The target is a polymerase beta nucleotidyltransferase domain-containing protein from Cyanobacteriota. Its site combines helices and loops, with aromatic and aliphatic side chains among polar ones, and the binder is a nanobody. Every structure and outcome described here is computed, and none rests on a binding measurement.

Target sequence: MAKTALDLSPDEWKQYRLPERPITPEIEARWYRAWQLIPELVRRLREDFGAQQIKVFGSAINAAYFSAESDIDLAVWGIPSARYFAAALAVDEFNPEFKVDLIDPTRCHIKLRERINNEGIDV

Starting nanobody: EVQLLESGGGEVQPGGSLRLSCAASGFTFSRYPLSWYRQAPGKQREWVSTILPGGITQYAESVKGRFTISRDNAKNTLYLQMSSLRAEDTAVYYCAKAKGLNLAPVFNPDADLYWGQGTLVTVKP

Predicted starting complex, target first:
Amino acid sequence: MAKTALDLSPDEWKQYRLPERPITPEIEARWYRAWQLIPELVRRLREDFGAQQIKVFGSAINAAYFSAESDIDLAVWGIPSARYFAAALAVDEFNPEFKVDLIDPTRCHIKLRERINNEGIDV
Amino acid sequence: EVQLLESGGGEVQPGGSLRLSCAASGFTFSRYPLSWYRQAPGKQREWVSTILPGGITQYAESVKGRFTISRDNAKNTLYLQMSSLRAEDTAVYYCAKAKGLNLAPVFNPDADLYWGQGTLVTVKP
């Protein structure tokens, strides 16, 4: 279970920000592939699951924080509760190169919600 | 060296349309987010629109539904199609590229950006 980030306090979240680093060609290319995939994830979420608003957040918004292990983090509003787990599974299974985390911003810690709203990118 | 050259500005009546272009060189055009900013006389630079890799587009609320950002990767050219122009759209328009791949700066008018020279759009009664 990869829940450790959700257990962090707001101050602990600040301490987990990595310093910006020079972007290697490998990371640049992986970042580019993530952003080529994101429109497909968005289309699936909107057309198949009724998503009303979608934001990308986390390391995908800054390639200096993006690594070979980085996930694509999506915050999604408007998916009916009965379909949420199916939506999360569909996006996570979409492309084996990327793990995709689907976050319900109405049920996450307030500080994470604030970061999503302030730093997230509407897609 | 990153180079950005805007064109297509001019005078237009309210409700009119213009298409701005930005010729770009010195980087892998298709791999980078590109933005339009504008600066009205006496005001701070404000973000207008961004196009991301993969074709995702973003717009400031004040222009949503009236402006369309696009790009032509074969011509290394960014576009801003403006319609339903209003007096408050009068500004110098700049295309911009962030110096890194940090998407946060492209939404921040104080971000460290490569800028073009700008092209003036004037909406007159």

Numbering runs sequentially along each chain and follows no antibody scheme. In the starting nanobody's CDR1, R31 rests on target Y32, Y32 hydrogen-bonds to target E28, and P33 meets target W31. CDR2 covers target W31, Y32, W35, P39, D122 and V123. CDR3 lies along target I61 to A63 and also reaches target E28, W31, W35 and I121. This nanobody is the first working design, and each candidate is compared with the working design from which it is made.

The first candidate, Q58L+F107I, is predicted to bind about as well as the start. Binder Q58 hydrogen-bonds to the backbone of target D122, whereas leucine cannot and only grazes target I121. The isoleucine loses the contact that binder F107 has with target I121, and binder P53 leaves target W31. The contacts do not explain why these losses are tolerated. Neither change is kept.

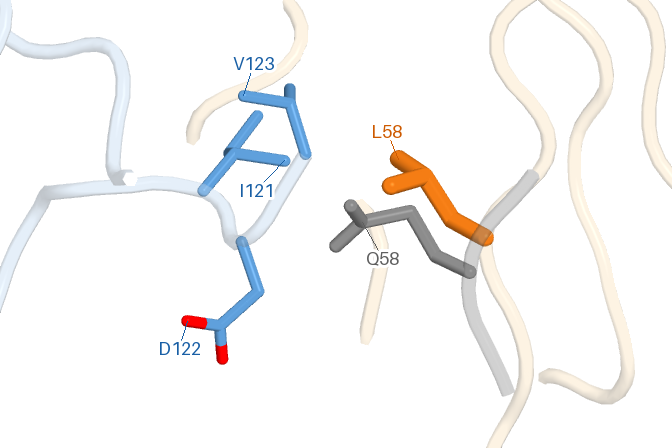
Q58L beside target I121, D122 and V123, with the old side chain gray, the new one orange and target residues blue. The close-ups each come from a single predicted structure, whose polar contacts are dashed; a bond that most other predictions lack is treated as absent in the text.

N102H is predicted to impair binding. Binder N102 sits against target N62, and with histidine the complex cannot be modelled reliably. The ring may be a poorer match for this polar spot than the compact amide, so asparagine stays.

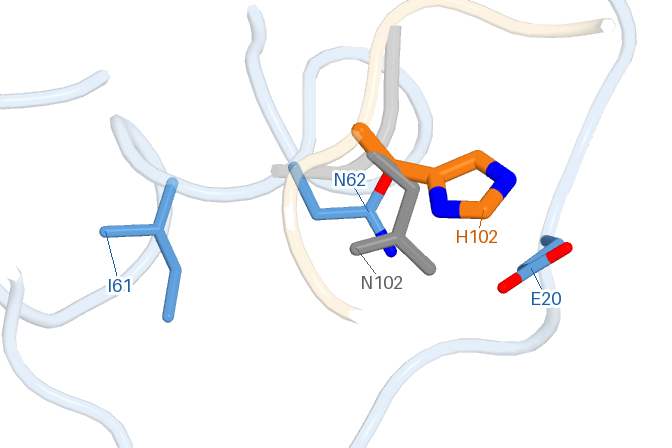
N102H laid onto the earlier pose, near target E20, I61 and N62.

With L101V, the nanobody is predicted to bind worse. Binder L101 nestles among target E28, W31 and A63, and its backbone hydrogen-bonds to that of A63. The candidate's placement is uncertain, but valine is shorter and branches next to the backbone, which could reduce its reach or disturb that bond. The change is dropped.

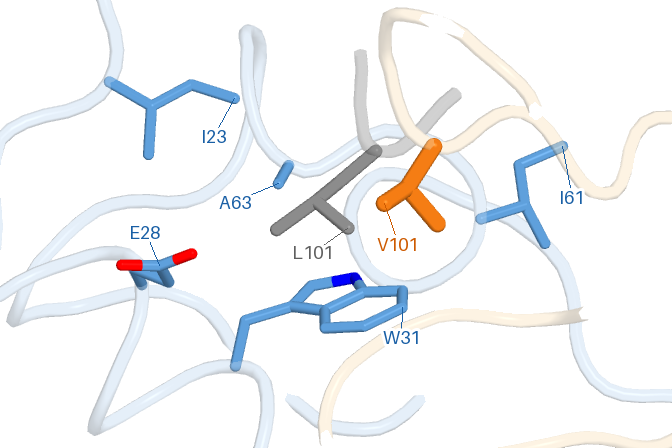
L101V overlaid on the earlier pose, with target I23, E28, W31 and A63.

I56V+L101F is predicted to bind worse and is set aside. Binder I56 lies on a nonpolar patch formed by target W35, P39 and V123. Valine would cover less of it, while phenylalanine at binder position 101 might crowd target W31. No dependable structure emerges, and either change could be responsible.

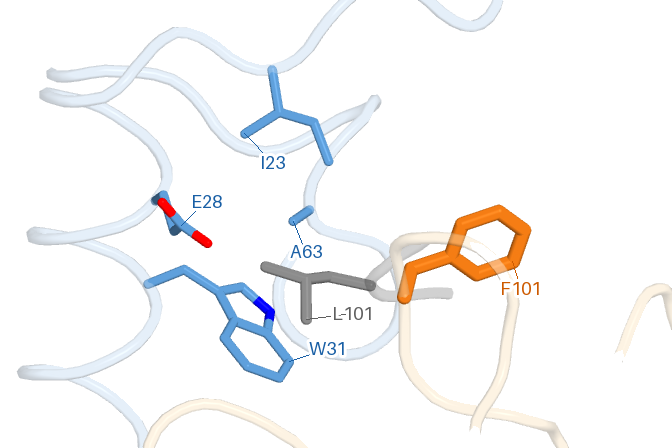
L101F placed on the earlier pose, among target I23, E28, W31 and A63.

For P33I, the prediction is worse binding. Binder P33 leans on the indole of target W31, and where isoleucine would sit is unresolved. Proline both restrains a backbone and stacks well on aromatic rings, so either property may be missed. The working design retains it.

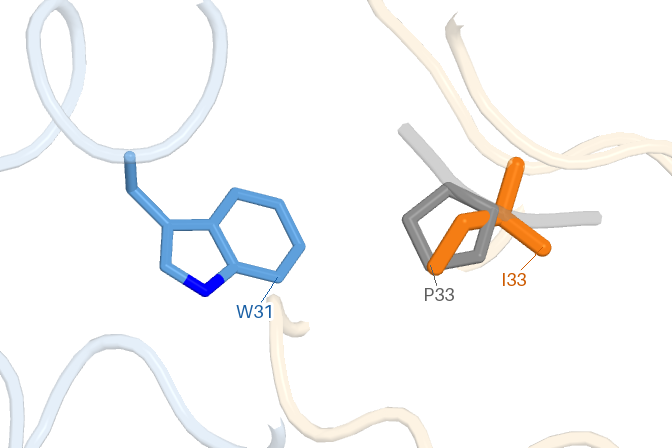
P33I next to target W31.

N102D is predicted to impair binding. Aspartate has nearly the shape of the asparagine that touches target N62, yet it yields no trustworthy arrangement of the complex. Together with the histidine result, this suggests a preference for a small, neutral amide, and asparagine remains.

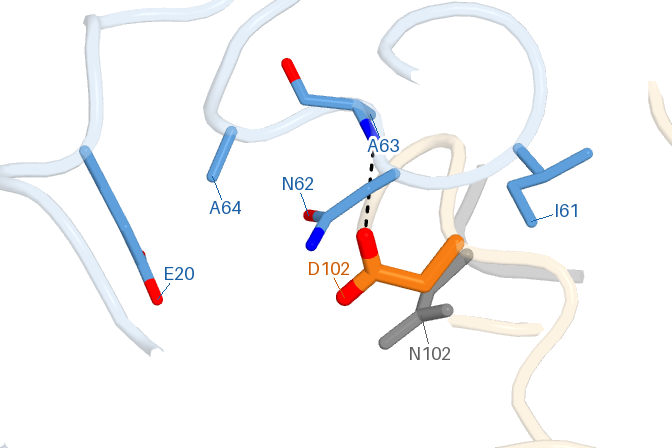
N102D with target E20, I61, N62 and A63.

A104L+L113S is predicted to improve binding. Binder A104 only brushes target I61, while leucine settles against both I61 and E119 of the target. Binder position 113 has no lasting target contact with either side chain. The added nonpolar coverage at 104 is a plausible cause, although neither change is tested alone. Both enter the working design.

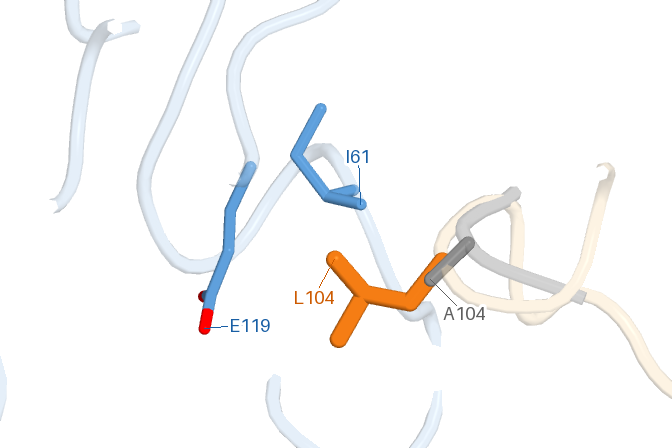
A104L beside target I61 and E119.

S30P+G54T is predicted to bind far worse. In the working design, binder S30 skims target Y32, and binder G54 lies lightly against target W35, Q36 and P39. The candidate cannot be positioned with confidence. Proline could distort CDR1, or threonine could need more room than the target helix allows, but this pair cannot separate the two effects. Both changes are discarded.

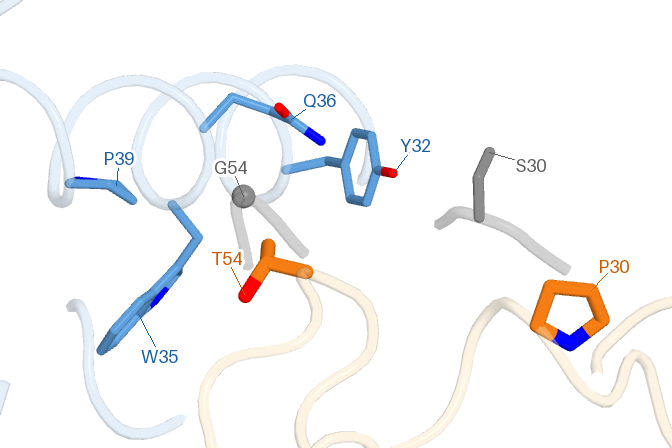
S30P+G54T near target Y32, W35, Q36 and P39.

G54S alone is predicted to impair binding severely, and it is not adopted. Its contacts are uncertain, but even this small side chain is poorly tolerated where glycine approaches target W35, Q36 and P39. Glycine may permit a close approach or a backbone turn that serine and threonine both resist.

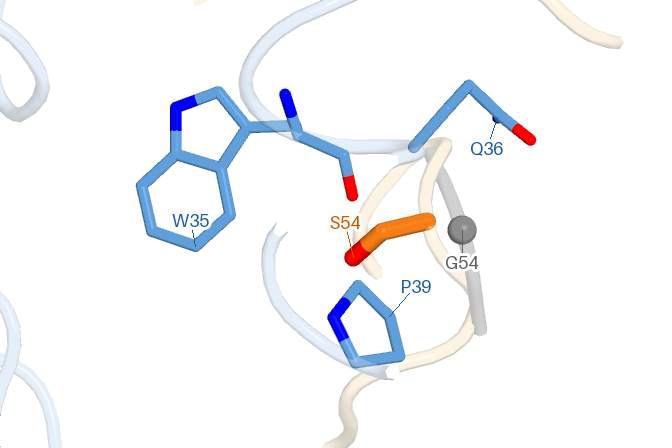
G54S superimposed on the earlier pose, with target W35, Q36 and P39.

The candidate P105E is predicted to bind better and becomes the working design. Neither proline nor glutamate holds a steady contact with the target, and binder Q58 loses a contact it had gained with target I121. The contacts therefore do not account for the gain. An effect on the shape or flexibility of CDR3 is possible.

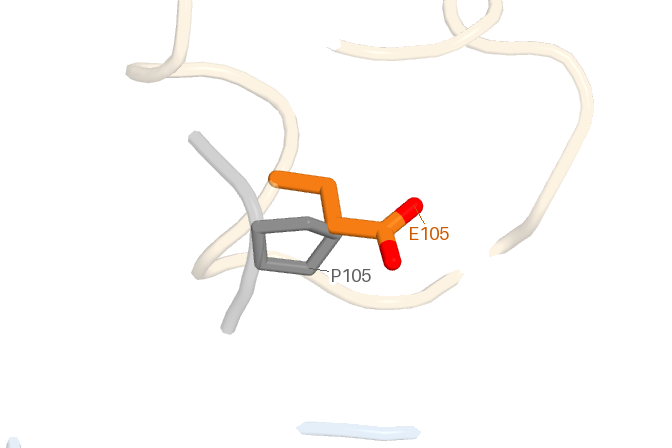
P105E, with no target residue close enough to draw.

With L103R, predicted binding is far worse. Binder L103 fits among target W31, W35, I61 and I121 and shares a backbone hydrogen bond with I61. Arginine gives no reliable model, probably because these hydrophobic surroundings poorly accommodate a long, charged side chain. Leucine stays.

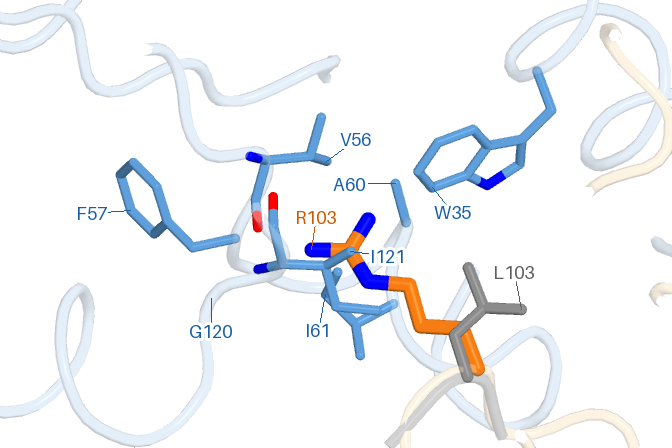
L103R laid onto the earlier pose, near target W35, F57, I61 and I121.

L103P is predicted to impair binding greatly and is rejected. Its new contacts cannot be established. Proline is nonpolar, but it lacks both leucine's reach toward the target tryptophans and a backbone NH for hydrogen bonding. The two substitutions suggest that this position needs hydrophobic bulk on a backbone able to pair with target I61.

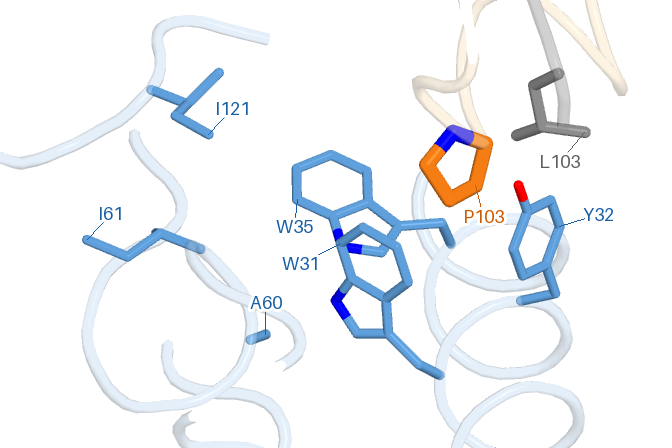
P replacing L in binder change L103P, among target W31, W35, I61 and I121.

I56G is predicted to bind far worse. It removes the whole side chain that covers target W35, P39 and V123, leaving the nanobody's placement in doubt. Lost nonpolar packing is the likely reason, which also agrees with the earlier pair containing I56V. Isoleucine is retained.

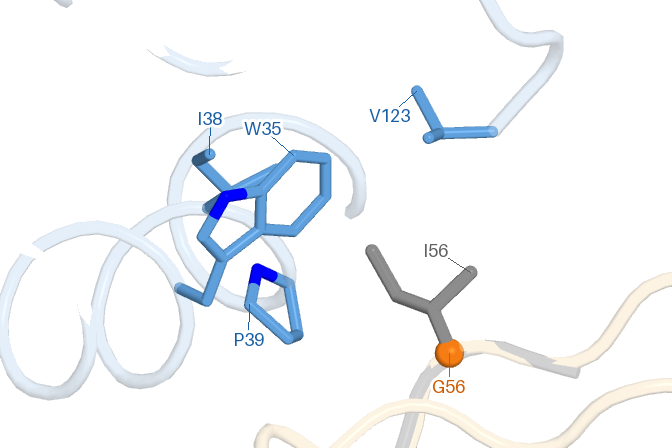
I56G overlaid on the earlier pose, with target W35, I38, P39 and V123.

For L101K, much worse binding is predicted, and the change is dropped. In the current working design, binder L101 touches target I23, W31 and A63 and keeps its backbone bond to A63. With lysine, no clear binding mode appears. The valine, phenylalanine and lysine candidates together suggest that both leucine's shape and its nonpolar character matter, though phenylalanine is tested only in a pair.

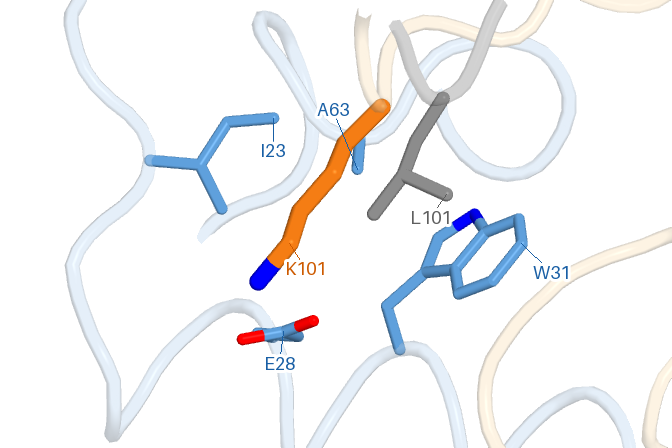
L101K placed on the earlier pose, beside target I23, E28, W31 and A63.

S30M leaves predicted binding essentially unchanged. Methionine lies against target Y32, which serine scarcely reaches. Its packing may be offset by the cost of holding a flexible side chain still, a reminder that an added contact need not help. The working design keeps serine.

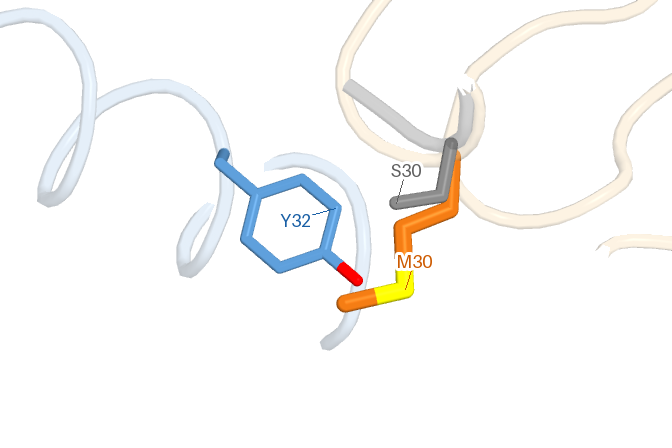
S30M next to target Y32.

A98L is predicted to improve binding and is carried forward. Neither alanine nor leucine at this CDR3 position engages the target consistently. Elsewhere, binder I56 loses its contact with target W35, and binder F107 loses its contact with target I121. These contacts offer no explanation for the improvement, though leucine might support the loop from within the nanobody.

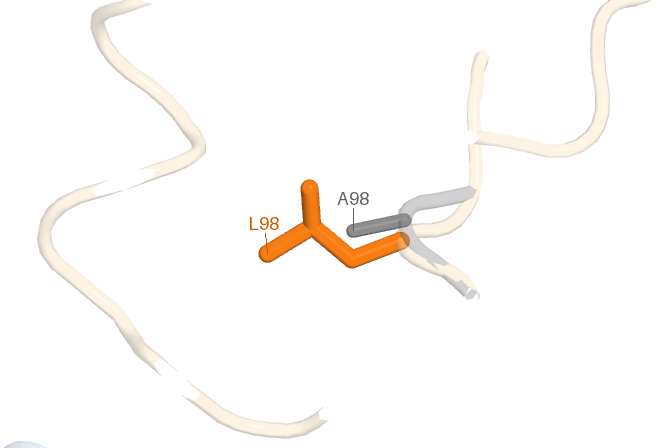
A98L, with no target residue near enough to be shown.

The best design overall carries A98L+A104L+P105E+L113S. It is predicted to bind far better than the starting nanobody, and its interface is modelled with confidence.

Final nanobody: EVQLLESGGGEVQPGGSLRLSCAASGFTFSRYPLSWYRQAPGKQREWVSTILPGGITQYAESVKGRFTISRDNAKNTLYLQMSSLRAEDTAVYYCAKLKGLNLLEVFNPDADSYWGQGTLVTVKP

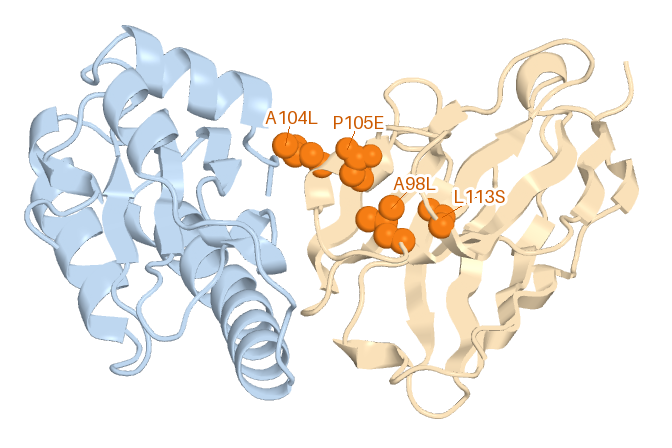
The whole final complex, with the target pale blue, the binder pale orange and side chains that differ from the start as orange spheres.

Against this target, the predictions favor a CDR3 that combines nonpolar packing with backbone pairing. Binder L101 and L103 both contact target W31, and they hydrogen-bond to the backbones of target A63 and I61, respectively. Between them, the neutral amide of binder N102 suits target N62. Binder L104 extends the packing across target I61, E119 and I121, though its predicted benefit is seen only together with L113S. Binder L98 and E105 are also favored, for reasons that direct contacts do not reveal.

In CDR2, the predictions favor glycine at 54, whose backbone hydrogen-bonds to target Q36 in the final model, and isoleucine at 56 over target P39 and V123. Binder R31, Y32, L52 and P53 also contact the target, but no alternatives to them are tested. Binder positions 30, 58 and 107 appear to tolerate some variation. The changes to avoid are charged or differently shaped residues at binder positions 101 and 103, histidine or aspartate at 102, an added side chain at 54, loss of bulk at 56, and isoleucine in place of the proline at 33.